User: The target is ADP-ribosylation/crystallin J1, from bacteria.

Target sequence: METITCYRPTGQKELDLVEASGFKKWPPRLPEQPIFYPVTNEQYAFELTQWNVTDFGKGYVTRFEVNKAFMARYPLKTVGAKGHTEWWIPAEDLDELNENIVGKIEVIGYVE

Starting binder sequence: MRLRILDVRRVEINGRSFLAVEFIYEEGGRAERRSVYLPYEPNSIARIDAYHALSVKYGPIDMEVFYELYRLAMEAYRR

Computed backbone of the complex, before any changes:
Amino acid sequence: METITCYRPTGQKELDLVEASGFKKWPPRLPEQPIFYPVTNEQYAFELTQWNVTDFGKGYVTRFEVNKAFMARYPLKTVGAKGHTEWWIPAEDLDELNENIVGKIEVIGYVE
Amino acid sequence: MRLRILDVRRVEINGRSFLAVEFIYEEGGRAERRSVYLPYEPNSIARIDAYHALSVKYGPIDMEVFYELYRLAMEAYRR
């Protein structure tokens, strides 16, 4: 099975929910959060999680593998500078994304 | 590129506090009136979500520009 490597900057509260799932699932989005934003590379995720340090006192970077066929449904988006690329996954598709995660969500970085 | 804050007011959405910000964004000789809800304390929603919401709504925006927008909005509100 081919996979795409995804990264996500996250805070402690979201990570606690991920941990509670056995590192298998991202939690549902809040009503104000209509899109889930995995990013394409760890450098971008580390840049973004600096804002989690500002907001919450610490930030994390995670890595997870998703079935390539599932991810192919979503075009890559460039958000800012070169290399700032991500997918825009509608919140209503998040349960299906979680079913397509291969292996576990890994914490690969921590900043405070 | 230039940012100018037009209006900032505090609102609550589903029990969470935001700043409703209207601003002018200028890039490449174009000026556009834009709006965003920025998380305001107390709020468990990360500012990263507001950054991405702007990008979804209006197209790409540099992280430096968003940092400046947030800073200017907070300054305008606290006056």

Model: All structures and binding outcomes here are computed predictions, with nothing measured experimentally.

User: The first trial is V56R. V56, in the binder's first helix, packs against target I35 and W88. Say whether the swap raises binding.

Model: It is predicted to, and V56R enters the baseline. Arginine keeps that packing and hydrogen bonds to target Y37, while binder S55 gains a hydrogen bond to the target's V79 backbone. The long side chain probably preserves nonpolar contact while reaching a polar partner.

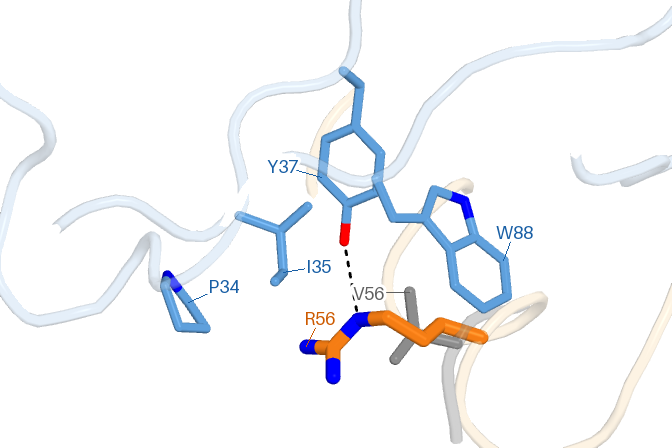
V56R with target I35, Y37 and W88, showing the old side chain in gray, the new in orange and target residues in blue. Dashes in these pictures mark polar contacts in a single prediction; the text follows the consensus of the predictions, so the two can differ.

User: Binder loop residue D62 only grazes target G80 and A81. What does D62A do to binding?

Model: It sharply weakens predicted binding, leaving no reliable bound structure. Such slight contacts don't explain the loss; perhaps aspartate supports the loop's shape.

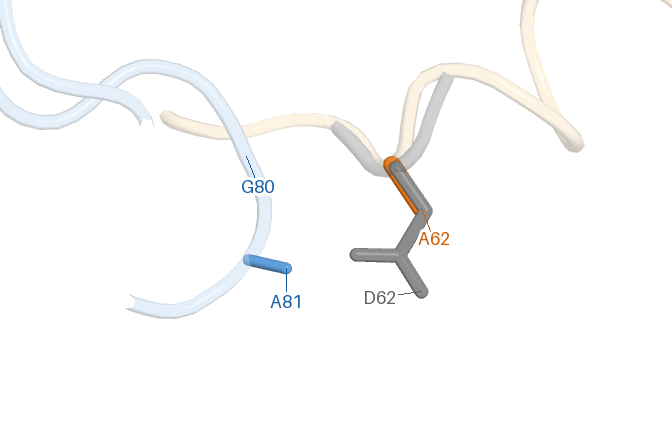
D62A beside target G80 and A81.

User: Binder loop residue I45 rests on target L30, E32 and Q33, and A53 in the first helix brushes target Y37. Is the binder improved by I45L with A53I?

Model: It appears not; predicted binding is far worse, and the binder's placement becomes uncertain. Altered branching at 45 or added bulk at 53 could spoil the fit, but their effects can't be separated.

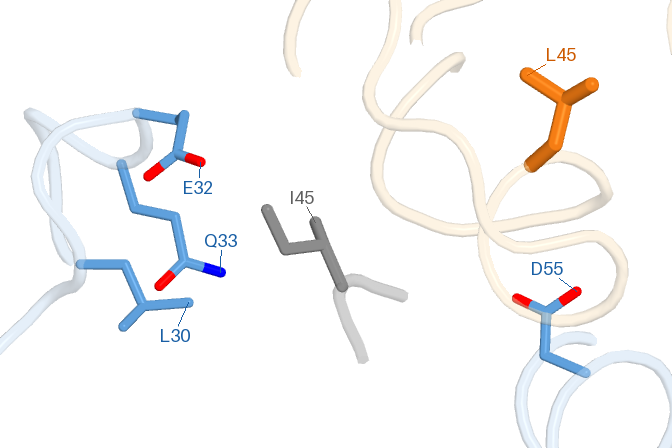
I45L overlaid on the baseline pose, with target L30, E32 and Q33.

User: M63, in the binder's second helix, contacts target E47, L48, W51 and H84. What would you expect from M63V?

Model: Expect much weaker binding, with no dependable pose. Short, branched valine probably cannot fill the space that flexible methionine reaches.

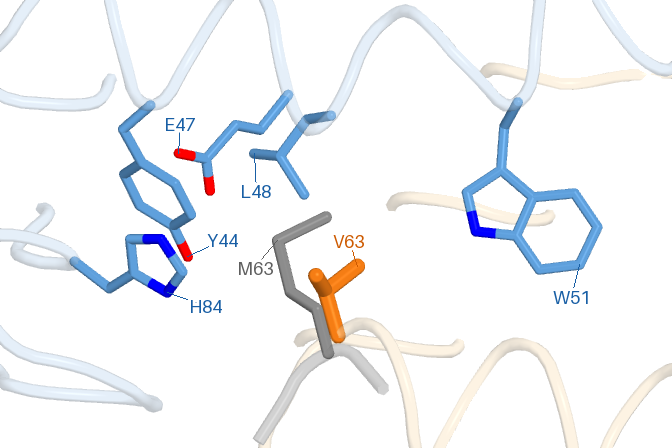
M63V among target E47, L48, W51 and H84.

User: In the binder's first helix, I48 packs against target P9, L48 and W51, while D49 forms a salt bridge with target R29 and a hydrogen bond with Q33. How would binding shift with I48T and D49P?

Model: It is predicted to weaken greatly, and no clear complex emerges. Threonine offers less nonpolar surface, while proline removes the charge and may distort the helix. Either could be responsible.

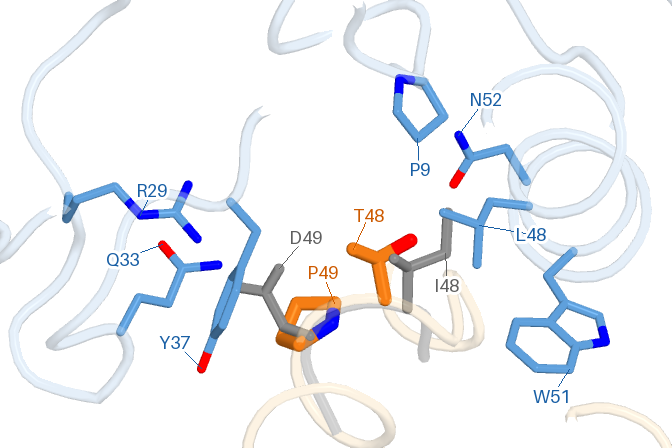
I48T and D49P overlaid on the baseline pose, with target P9, R29, Q33, L48 and W51.

User: Binder loop residue N14 lies against target E32. Say whether N14Q raises binding.

Model: It doesn't; predicted binding falls. The longer glutamine touches target P31 as well as E32, so the contacts don't account for the decline.

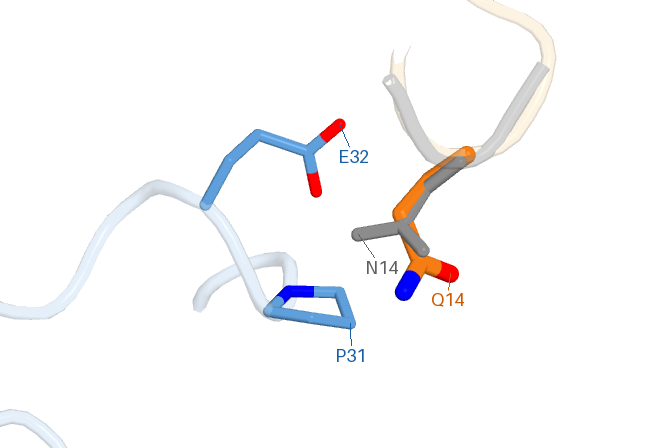
N14Q beside target P31 and E32.

User: The next trial pairs N14E, at that same spot by target E32, with I61A. Binder loop residue I61 shares a backbone hydrogen bond with target V79. What does the pair do to binding?

Model: It weakens modelled binding severely, leaving the pose unresolved. Glutamate may repel target E32, or alanine may loosen the loop that meets V79; the trial isolates neither.

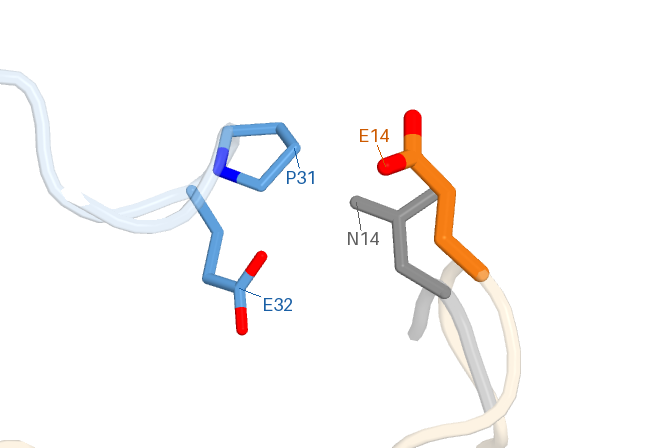
N14E near target P31 and E32.

User: Y51, in the binder's first helix, sits against target L48 and W51 and hydrogen bonds to the V79 backbone. Is the binder improved by Y51W?

Model: It appears not; computed binding is much worse, with no trustworthy placement. Tryptophan lacks tyrosine's hydroxyl, and its larger ring system may not fit.

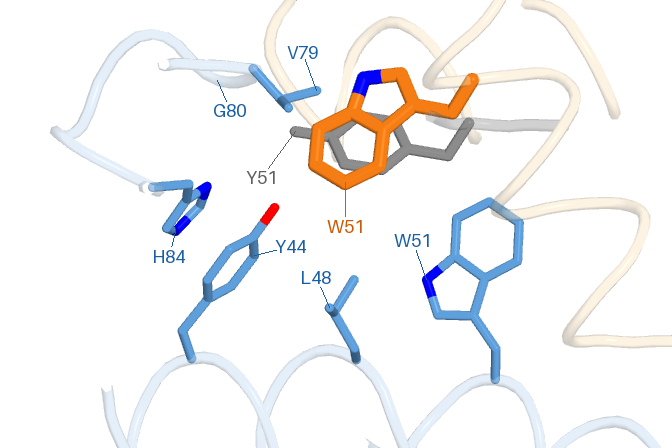
Binder swap Y51W with target L48, W51 and V79.

User: Binder loop residue P60 leans on target V79. What would you expect if P60N were applied?

Model: Expect far weaker binding. Asparagine hydrogen bonds to the target's G80 backbone, but the packing on V79 disappears, as do the hydrogen bonds to V79 from binder S55 and I61. Proline's rigidity probably holds this stretch in register.

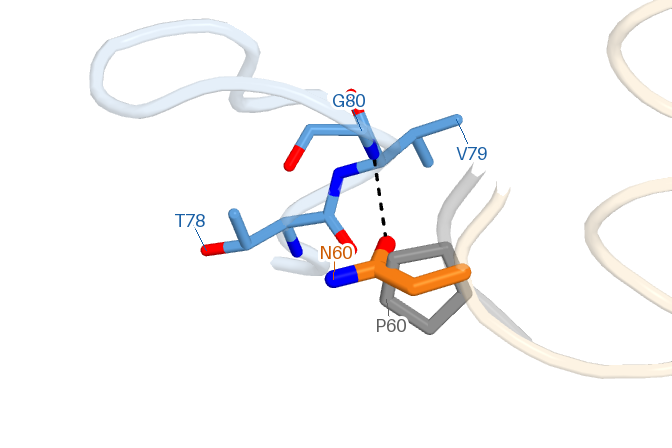
P60N beside target T78, V79 and G80.

User: Binder loop residue S44 skims target K13, L30 and F56. H52, in the first helix, packs against target Y37 and E86 and hydrogen bonds to Y44 and E86. How would binding shift with S44L and H52V?

Model: It would weaken steeply, by prediction, with no settled pose. Valine cannot replace histidine's hydrogen bonds, which is a plausible cause, though S44L may contribute.

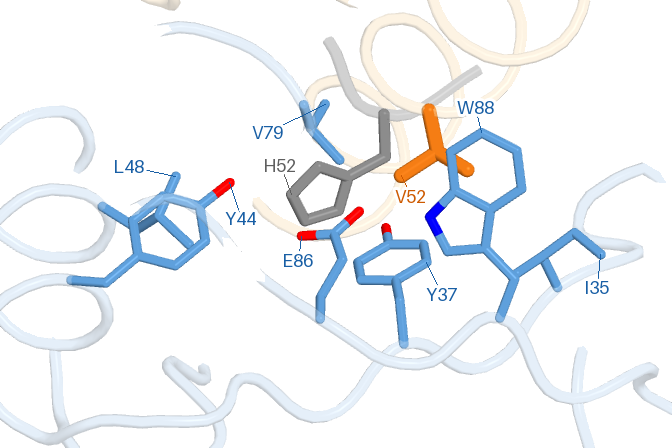
H52V among target Y37, Y44 and E86.

User: Binder A46, in the loop just before the first helix, touches target F56. Say whether A46S raises binding.

Model: It does in the prediction, so A46S joins V56R in the baseline. Serine still touches F56 and hydrogen bonds to target N52, although binder N14 loses contact with target E32. The hydroxyl likely helps by reaching a polar partner with little added bulk.

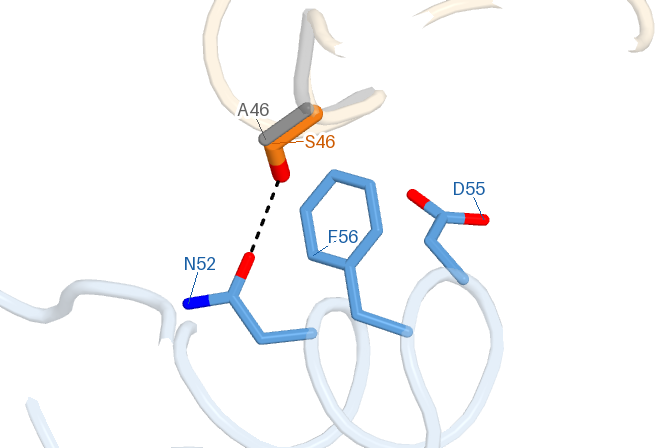
A46S with target N52, D55 and F56.

User: S55, in the binder's first helix, touches target V79 and hydrogen bonds to its backbone. Y67, in the second helix, hardly reaches target W51. What do S55A and Y67D do to binding?

Model: They strengthen predicted binding, and both enter the baseline. A55 gives up the hydrogen bond but stays against V79, while D67 packs against target W51 and hydrogen bonds to it. Alanine may favor the helix, and aspartate may suit the tryptophan's ring NH, but neither can be credited alone.

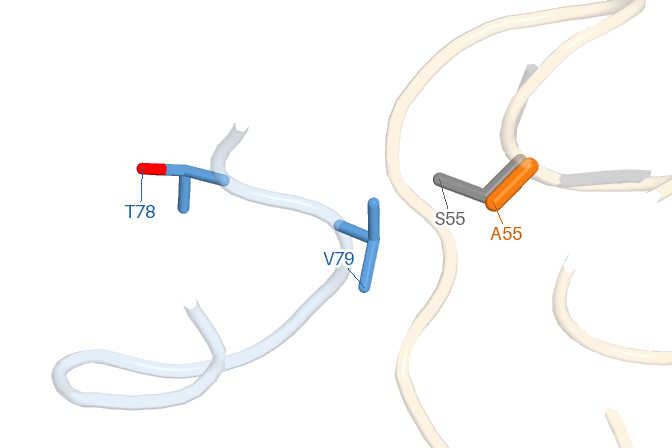
S55A beside target T78 and V79.

User: Binder I48 still contacts target P9, L48 and W51, and binder D49 still pairs with target R29 and Q33. Is the binder improved by I48K with D49A?

Model: It appears not; predicted binding drops heavily, and the bound arrangement is unclear. Lysine brings charge to a nonpolar patch and alanine cannot form the salt bridge, so both may hurt.

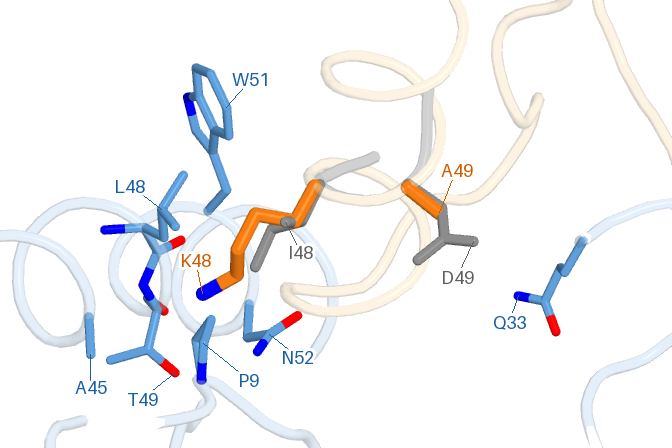
I48K and D49A overlaid on the baseline pose, with target P9, Q33, L48 and W51.

User: R16, on the binder's second strand, touches target L30 and forms a salt bridge with E32. Binder D67 packs against and hydrogen bonds to target W51. What would you expect from R16M with D67S?

Model: Expect roughly unchanged binding, so the baseline stays. M16 lies against L30 and E32 without the salt bridge, and S67 keeps only the hydrogen bond to W51. These charges may be dispensable, or the swaps may offset each other.

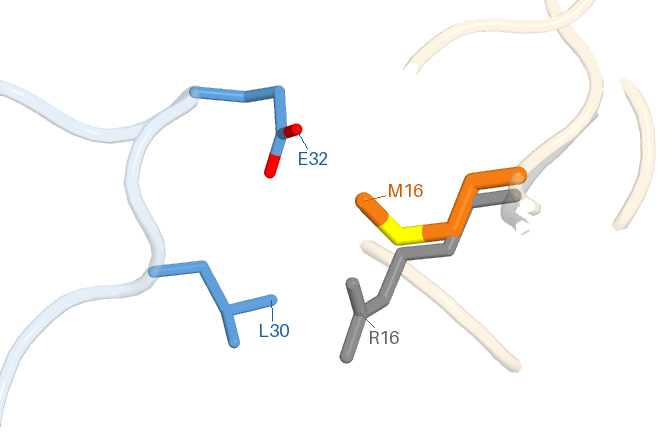
R16M beside target L30 and E32.

User: R47, in the binder's first helix, lies against target W51 and D55, forming a salt bridge with the latter. How would binding shift with R47N?

Model: It is predicted to weaken drastically, with no convincing pose. Shorter, neutral asparagine cannot form the salt bridge and probably covers less of W51.

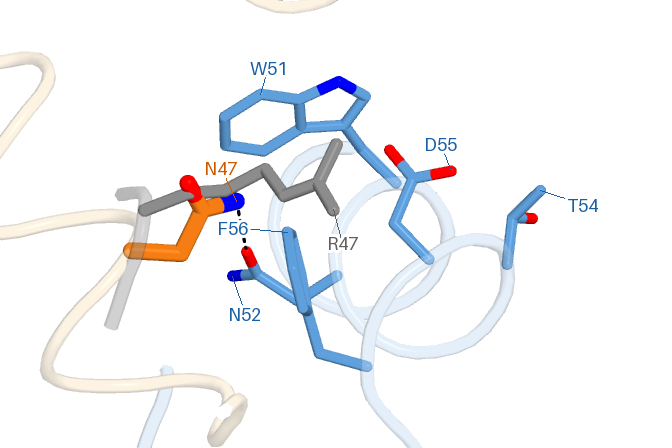
R47N with target W51, N52 and D55.

User: Binder R56 now contacts target I35 and W88, and binder M63 meets target E47, L48, W51 and H84. Say whether R56E with M63L raises binding.

Model: It doesn't; the pair lowers computed binding. E56 keeps W88 but loses I35, and L63 loses L48 while keeping the rest. Reduced nonpolar packing at either site could explain it.

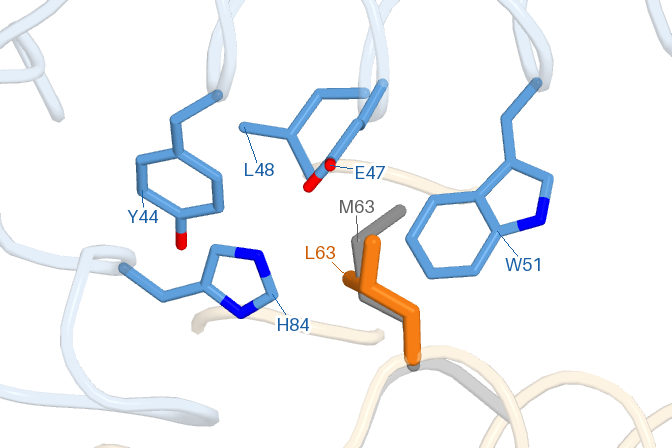
M63L among target E47, L48, W51 and H84.

User: Binder H52 sits against target Y37 and E86, hydrogen bonding to Y44 and E86. What does H52R do to binding?

Model: It greatly weakens predicted binding, and the binder has no reliable placement. Arginine could complement E86's charge, but is probably too long for a site that suits histidine's compact ring.

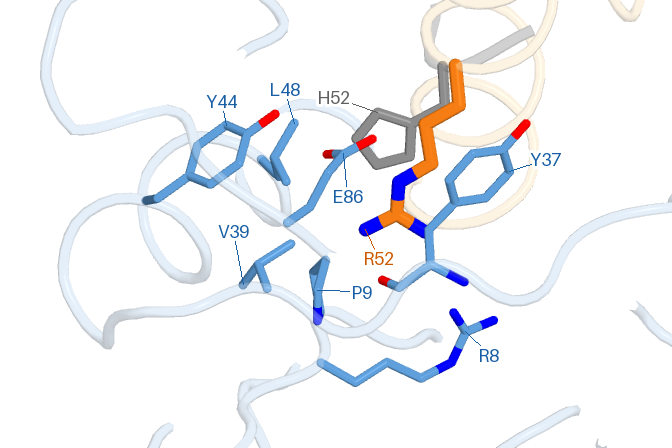
H52R overlaid on the baseline pose, with target Y37, Y44 and E86.

User: Which design ranks best overall?

Model: The one carrying A46S, S55A, V56R and Y67D. Its predicted binding is far better than the start's, and its interface is modelled with confidence.

Final sequence: MRLRILDVRRVEINGRSFLAVEFIYEEGGRAERRSVYLPYEPNSISRIDAYHALARKYGPIDMEVFDELYRLAMEAYRR

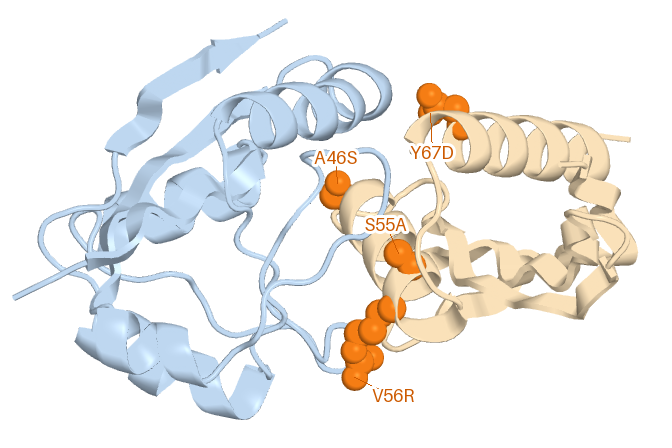
The final complex, with the target pale blue, the binder pale orange and side chains that differ from the start as orange spheres.

User: What does this target want from a binder?

Model: The predictions favor nonpolar packing around target L48 and W51, bordered by well-placed polar groups. The binder's first helix carries much of this: long, positive R47 for target D55, nonpolar I48, acidic D49 for target R29, Y51 with its ring and hydroxyl, and compact H52 for target Y44 and E86. The evidence for I48 and D49 comes from paired swaps only.

Beyond that helix, they favor keeping binder P60 through D62, where the backbone meets target V79, and a long, flexible M63. They also favor a small hydroxyl at binder position 46, arginine at 56, and A55 together with D67.

They argue against shortening binder R47 or M63, enlarging Y51, H52 or N14, replacing P60 or D62, and giving up the nonpolar and acidic pairing at 48 and 49. A new contact seems most useful when the surrounding packing and backbone hydrogen bonds survive.